# Shaping a minibinder against a universal stress protein

The target is a universal stress protein from Planctomycetota: MIHYQKILCPIDYSDCSMNALAYAEKLAIKDAAVLYLMHVHEEHTSDYGGLKFDAELNRTAETDAEIEQKLRSSIPEEIRHRINVEILMRAGVPFEEILKAARDVGVDLIVMGTHGRTGISHMFIGSVTENVIRNAPCPVLCIRG

The starting design is a 63-residue minibinder: SSEEEELEELRKRAAAALENGENFIELQVSGDISVDSIIEMFEVIQDVAKEYSANIKVSFRKQ

Folding the sequences together gives this model.
Amino acid sequence: MIHYQKILCPIDYSDCSMNALAYAEKLAIKDAAVLYLMHVHEEHTSDYGGLKFDAELNRTAETDAEIEQKLRSSIPEEIRHRINVEILMRAGVPFEEILKAARDVGVDLIVMGTHGRTGISHMFIGSVTENVIRNAPCPVLCIRG
Amino acid sequence: SSEEEELEELRKRAAAALENGENFIELQVSGDISVDSIIEMFEVIQDVAKEYSANIKVSFRKQ
């Protein structure tokens, strides 16, 4: 009998990631696991305006709080009271940060969708998911479609 | 075919993959499959992987 303790679910608010979240929620309730909801902010810097833009982003603590609230609101309150929900916010290359968080937290399951926000066809597994599958130190449940 | 027959085929497929040193399985499933059915299938695969002390990654592709 399999019993997960720490489940990681990366969220980029695409339909794919929100569909994957439904599976992570059910597994977390079934096993009384800690559910780690993770968002990776992709950093973008340009030679002409990037430094100013980056400085403004770094100063907005309310933006981080708004992101955390949005992530928590994606989980119905009934489920939240049944499980321990933790928020992880990272900045960088998504698959690298996902793998780093999996190692640092010691997750024993990753649940994720196949595509990100880019609008690429649902016919393909996205590069983030492919890299996570290839390199994850734990089981991965991936939902495509 | 019966659900038990499908789950047994899934166990055999997971065991064969692990015996070949593979750690990834992609399964094509009905577009109307329930969340509970996918979780059951995933757990069956993980039960097999546990016997091999292995981590296996599973992608479910809905039709």

The site includes a target strand running from V140 to R144, a helix bearing Y23, K26, L27 and K30, and the nearby I2, Y4 and I133. The binder pairs its second strand with that strand and lays its second helix alongside.

Every structure and change in binding described here is a computer model's prediction rather than an observation. Each candidate carries substitutions in the binder and is compared with the template, the best design up to that point.

## The second helix and second strand

What do I38->V and R61->D do to the starting design?

They make it more likely to bind, by the model, and this candidate becomes the template. Valine rests on target Y23, as isoleucine did. On the strand, R61 placed a positive charge beside target R144, whereas D61 forms a salt bridge with it. Binder F60 also gains contact with target I143, while binder K62 loses its hydrogen bond to target Y23. Replacing repulsion with attraction is the likeliest explanation, though neither substitution is tested alone.

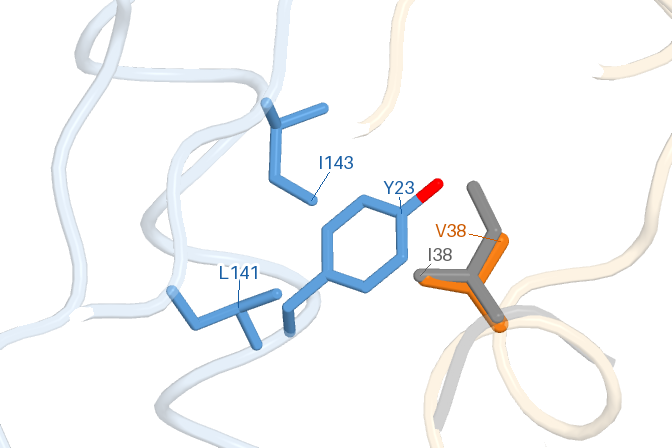
I38->V near target Y23, L141 and I143, with the old side chain gray, the new one orange and target residues blue. Each close-up shows one of several predicted models, with close polar atoms joined by dashes; a bond that most other predictions lack is treated as absent in the text.

How does the template respond to F42->W and I56->F?

Its predicted chance of binding is about the same, so neither is kept. Helix residue F42 sits against target Y4, L109, V140 and L141. Tryptophan keeps the last three, reaches target P139 and hydrogen-bonds to target Y4, suggesting room for another large aromatic. Loop position 56 only grazes target P139 and V140 with either side chain.

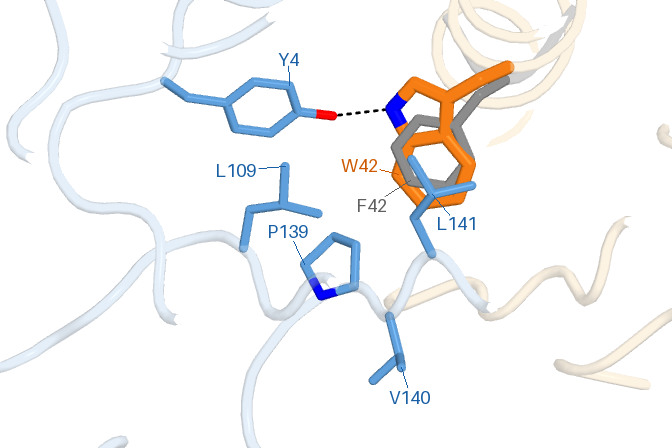
F42->W among target Y4, L109, P139, V140 and L141.

What follows from F24->Y, Q46->L and V58->Q?

The candidate is far less likely to bind, by the model, and is dropped. It cannot be placed reliably on the target, so its contacts are unknown. In the template, F24 touches target I125 and I133, Q46 touches target I2 and P139, and V58 pairs its backbone with target V140 and C142. A polar glutamine might unsettle that strand, but any of the substitutions could be responsible.

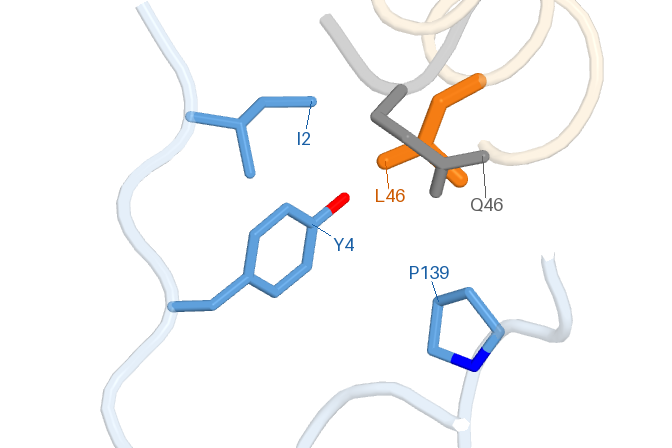
Q46->L with target I2, Y4 and P139.

## The strands and the loop

Do F24->T and I56->L alter the prediction?

The candidate is about as likely to bind, and the template stays. On the first strand, threonine gives up the ring's packing on target I125 and only brushes target I133. Leucine at 56 remains at the fringe of the interface, and binder S59 settles against target C142. The ring at 24 appears dispensable.

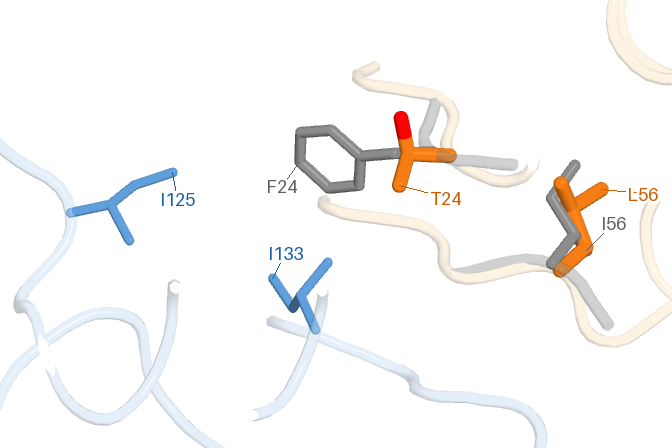
F24->T and I56->L, with target I125 and I133.

What if I56->L comes with F60->L?

By the model, binding becomes less likely, and the pair is discarded. L60 preserves the backbone hydrogen bonds to target C142 and R144 and the contact with target I143, but no longer reaches target L141. Position 56 again makes little contact. Since I56->L was tolerated before, the lost aromatic bulk at 60 is the probable cause.

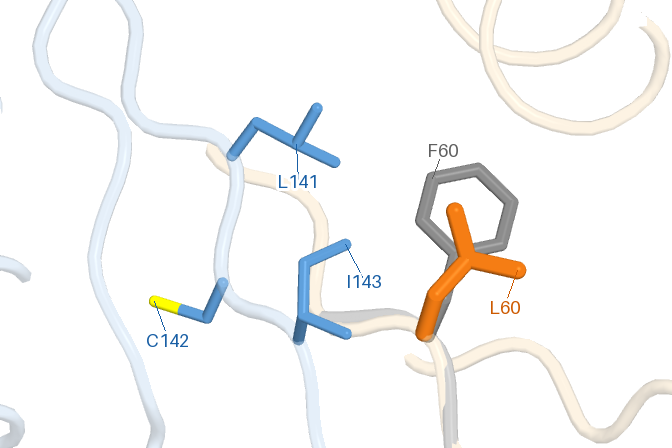
F60->L beside target L141, C142 and I143.

## The face around target L141 and its edges

How do F42->Q and S59->V fare?

The model rates this candidate less likely to bind, so the template stands. Q42 hydrogen-bonds to target Y4 and touches target L141, but loses target L109 and V140. V59 packs against target C142, which serine only skimmed. Tryptophan made a similar hydrogen bond while covering the hydrophobic patch, so the lost coverage plausibly matters more.

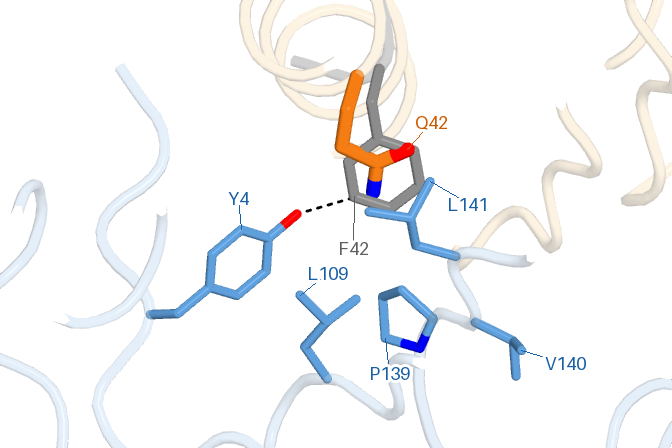
F42->Q with target Y4, L109, P139, V140 and L141.

What comes of pairing F24->T with D47->Q?

The modelled likelihood of binding hardly moves, and neither is adopted. T24 again sheds most of the packing on target I125 and I133. Helix position 47 has only glancing contact with target M1 and I2, whether charged or neutral.

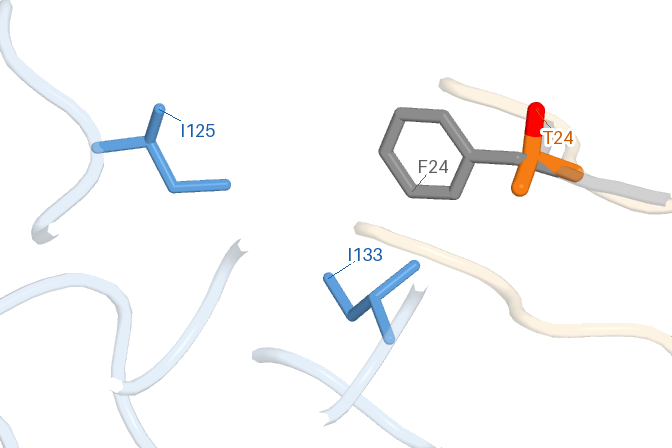
F24->T near target I125 and I133.

And D47->N with K62->A?

This pair leaves the design less likely to bind, by the model, and is set aside. N47 stays marginal to target M1 and I2, and A62 keeps lysine's backbone pairing with target R144. The contacts do not explain the decline.

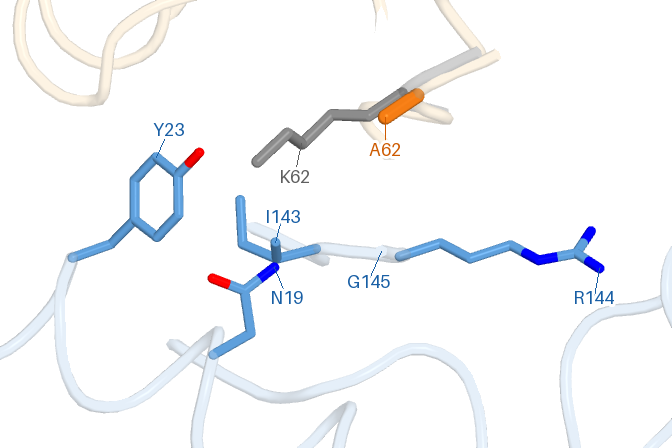
K62->A near target Y23, I143 and R144.

## Along the paired strand

What is the effect of K57->Y and D61->Q?

Binding is far less likely in the model, and both are rejected. K57 hydrogen-bonds to the backbone of target I133 and A136. Tyrosine keeps the bond to A136 and the packing on target I133 and V140, but loses the bond to I133. Q61 still touches target R144 but cannot form a salt bridge. Both polar losses may contribute.

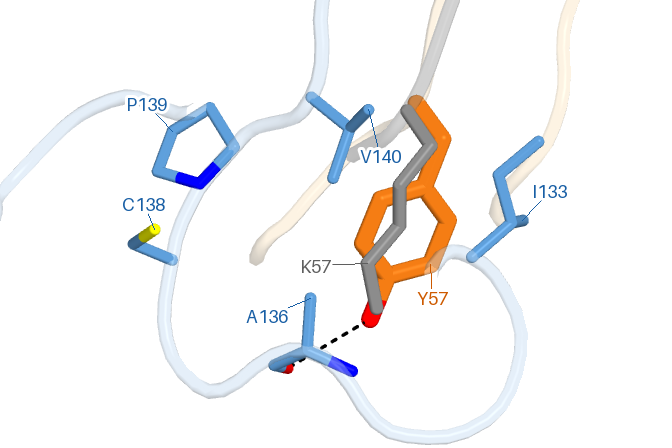
K57->Y with target I133, A136 and V140.

Where do E43->S and N55->D leave the design?

It is about as likely to bind, by the model, so the template is unchanged. S43, on the helix, barely reaches target M1. It gives up a salt bridge with target K30 but also escapes the like charge of target D31, effects that may cancel. In the loop, D55 keeps contact with target C138 and loses target P139.

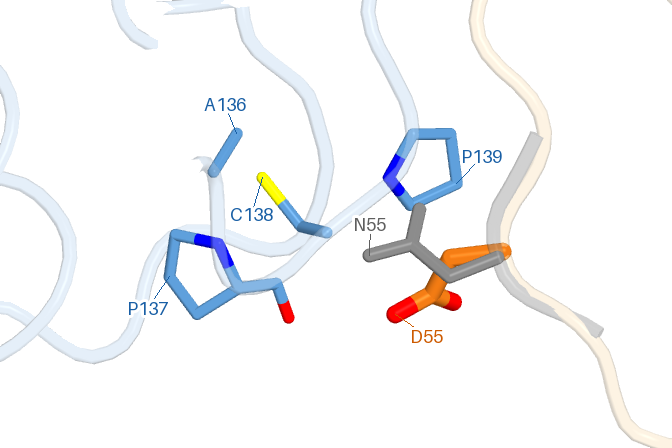
N55->D beside target P137, C138 and P139.

What happens with I56->K and K62->L?

The model finds the candidate far less likely to bind, and it goes no further. K56 loses even isoleucine's light contact, and L62 merely brushes target I143 and R144, without the backbone pairing. Binder N55 also leaves target C138, and binder F60 leaves target I143. The strand seems to loosen at both ends.

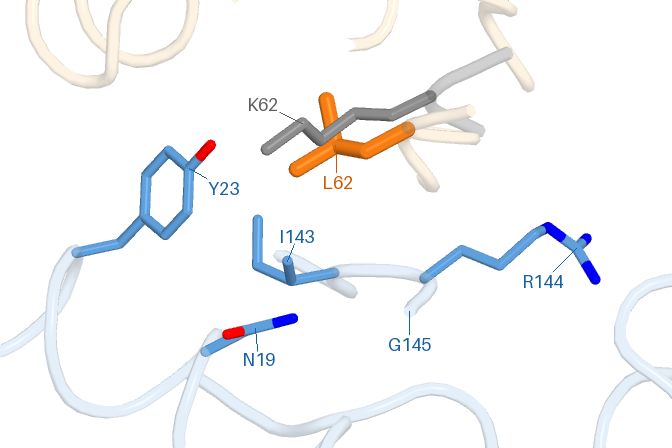
K62->L near target Y23, I143 and R144.

## The helix and the ends of the strand

How does the combination of V35->I, I56->L and K62->F compare?

It is more likely to bind, by the model, and becomes the new template. On the helix, the larger I35 adds target A22 to valine's contacts with target Y23 and K26. F62 keeps the backbone pairing with target R144 and packs on target I143, which binder F60 relinquishes. L56 stays peripheral, and binder S59 gains contact with target C142. Added hydrophobic packing may explain the gain, but no substitution is isolated.

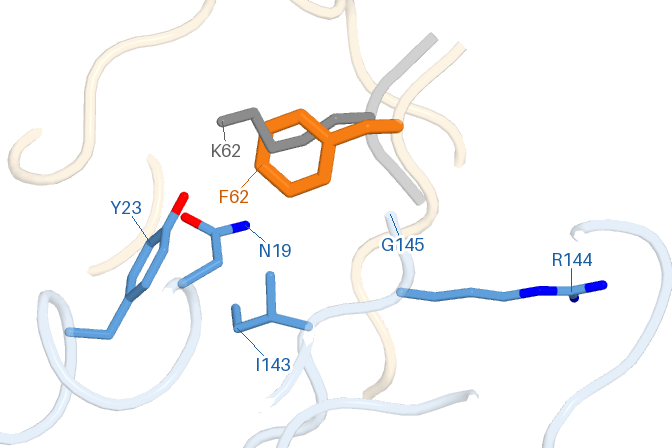
K62->F with target Y23, I143 and R144.

What do I35->S and D61->R bring?

The predicted chance of binding falls, and neither is retained. S35 hydrogen-bonds to target K26 but loses target A22. R61 reaches target M123, yet restores the like charge beside target R144, and binder F62 loses its backbone pairing there. This fits a preference for an acid at 61, though the smaller residue at 35 may share the blame.

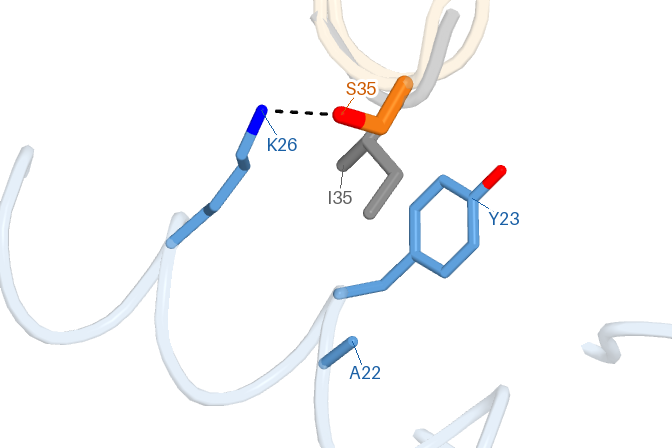
I35->S beside target A22, Y23 and K26.

What about I39->L, N55->S and F62->K?

The model sees it as about equally likely to bind, and the template remains. L39 spreads from target L27 onto target Y23 and K26. S55 trades a hydrogen bond to the backbone of target P137 and contact with target C138 for target P139. K62 cedes target I143 to binder F60, and binder E43 loses its salt bridge. Gains and losses may balance, so phenylalanine at 62 does not appear essential.

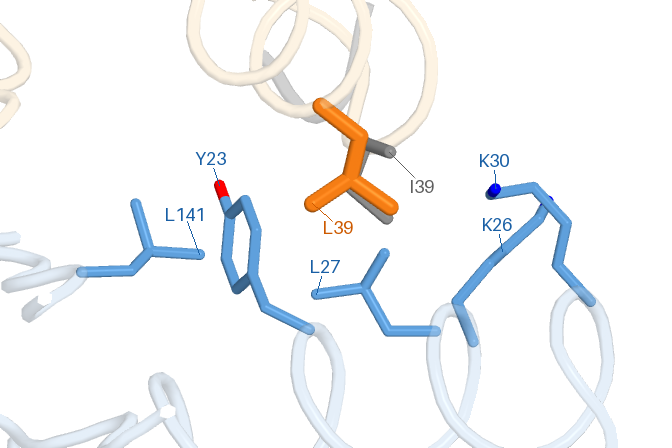
I39->L with target Y23, K26 and L27.

## The middle of the strand and the helix tip

How do E43->D, N55->S and S59->I turn out?

Together they make binding less likely, by the model, and are not kept. D43 holds the salt bridge with target K30 while avoiding target D31, and I59 extends from target C142 to target I133 and R144. However, S55 again loses its bond to target P137, binder K57 loses its bond to target I133, and binder K50 leaves target I2. These losses may outweigh the new packing.

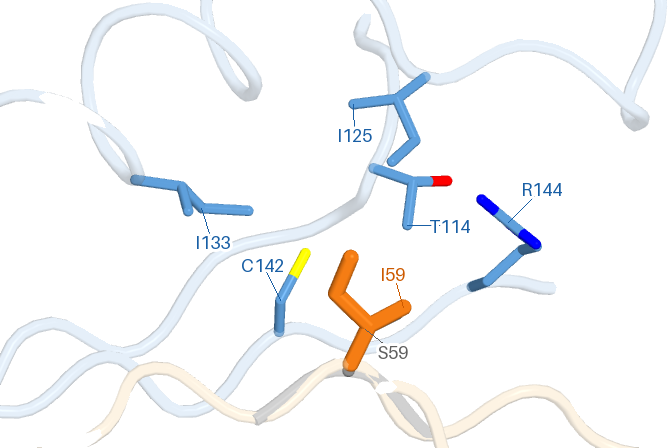
S59->I among target I133, C142 and R144.

What if S59->I accompanies K50->R?

The predicted likelihood of binding stays level, as does the choice of template. R50, near the helix tip, rests on target I2 just as lysine does. I59 makes the same wider contacts, so extra packing here brings no evident benefit, and it probably does not explain the previous decline by itself.

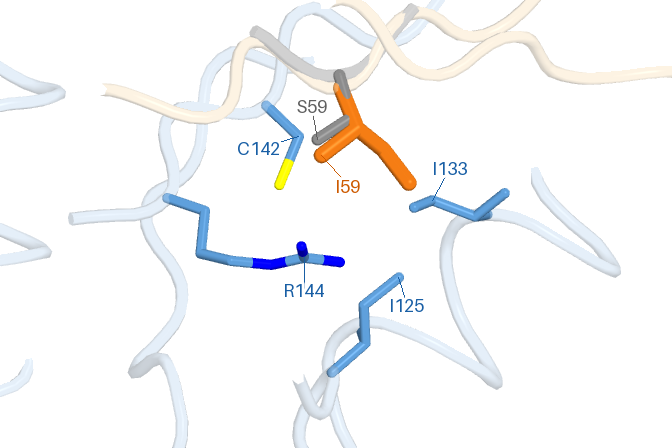
S59->I with target I125, I133, C142 and R144.

## The helix and the loop

What results from V38->S and L56->K?

This candidate is far less likely to bind, by the model, and is discarded. S38 still touches target Y23, while K56 has no stable target contact. Binder F42 loses target V140, and binder N55 loses target P137 and C138, although binder F62 gains backbone pairing with target C142. Both candidates with K56 fare badly, hinting that a hydrophobic residue here supports the binder's own fold.

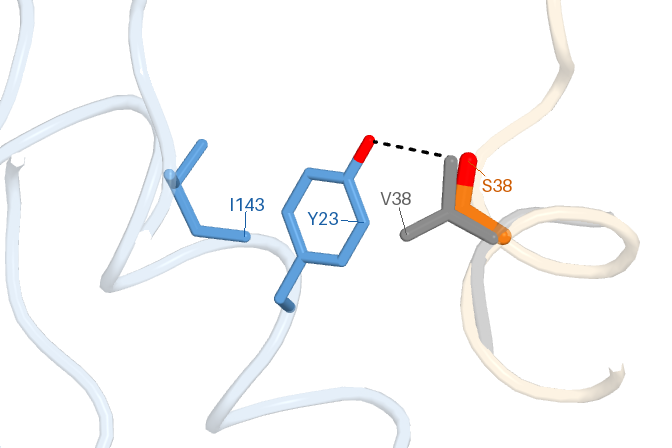
V38->S near target Y23 and I143.

How does the design respond to Q46->R, N55->L and L56->Q?

By the model, it is far less likely to bind, so the template is retained. R46 leaves target P139 to touch target Y4, hydrogen-bond to the backbone of target I2 and form a salt bridge with target D31. L55 loses its hold on target P137 and C138. Q56 pairs with target V140 and bonds to the backbone of target I133 and A136, while binder K57 loses those same side-chain bonds and binder F42 leaves target V140. The loop appears rearranged, again with a polar residue at 56, and the new bonds do not compensate.

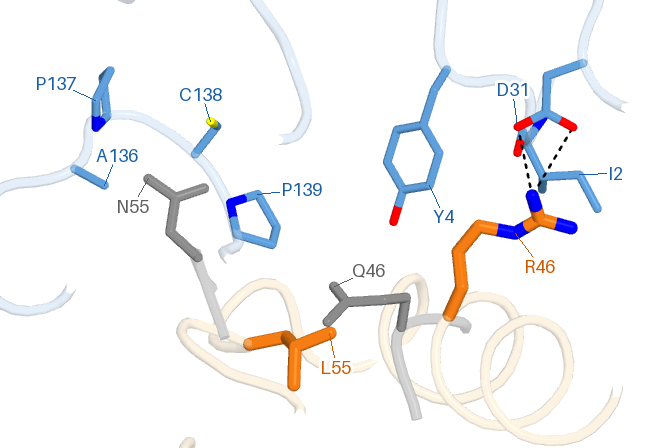
Q46->R and N55->L, with target I2, Y4, D31 and P137 through P139.

## What the target wants from a binder

The best design overall carries V35->I, I38->V, I56->L, R61->D and K62->F. The model places it confidently and rates it more likely to bind than the start.

Its sequence is: SSEEEELEELRKRAAAALENGENFIELQVSGDISIDSVIEMFEVIQDVAKEYSANLKVSFDFQ

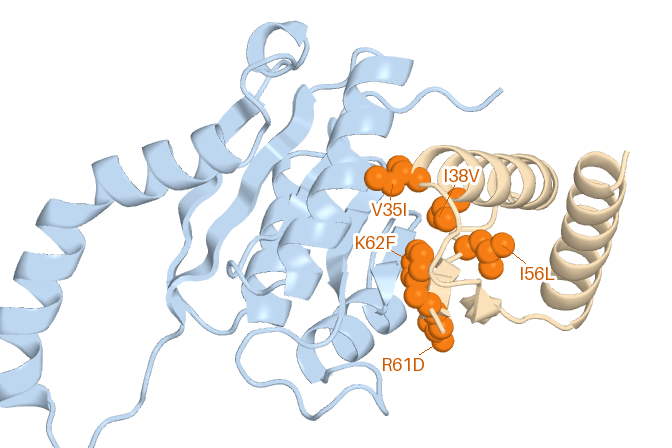
The whole final complex, with the target pale blue, the binder pale orange and side chains that differ from the start as orange spheres.

The predictions favor a binder strand whose residues 58, 60 and 62 pair with target V140, C142 and R144. They favor an acid at binder 61 opposite target R144, lysine at 57 reaching the backbone of target I133 and A136, and aromatics at 42 and 60 over the patch around target L141. Hydrophobic residues at binder 35, 38 and 39 suit the target helix, and phenylalanine suits 62, though lysine can serve. Binder 24, 47 and 50 appear more forgiving.

Binder 56 seems to need a hydrophobic side chain despite scarcely touching the target. The predictions argue against lysine or glutamine there, a positive charge at 61, and smaller side chains at 42 or 60. Because substitutions always come in groups, each of these preferences remains an inference.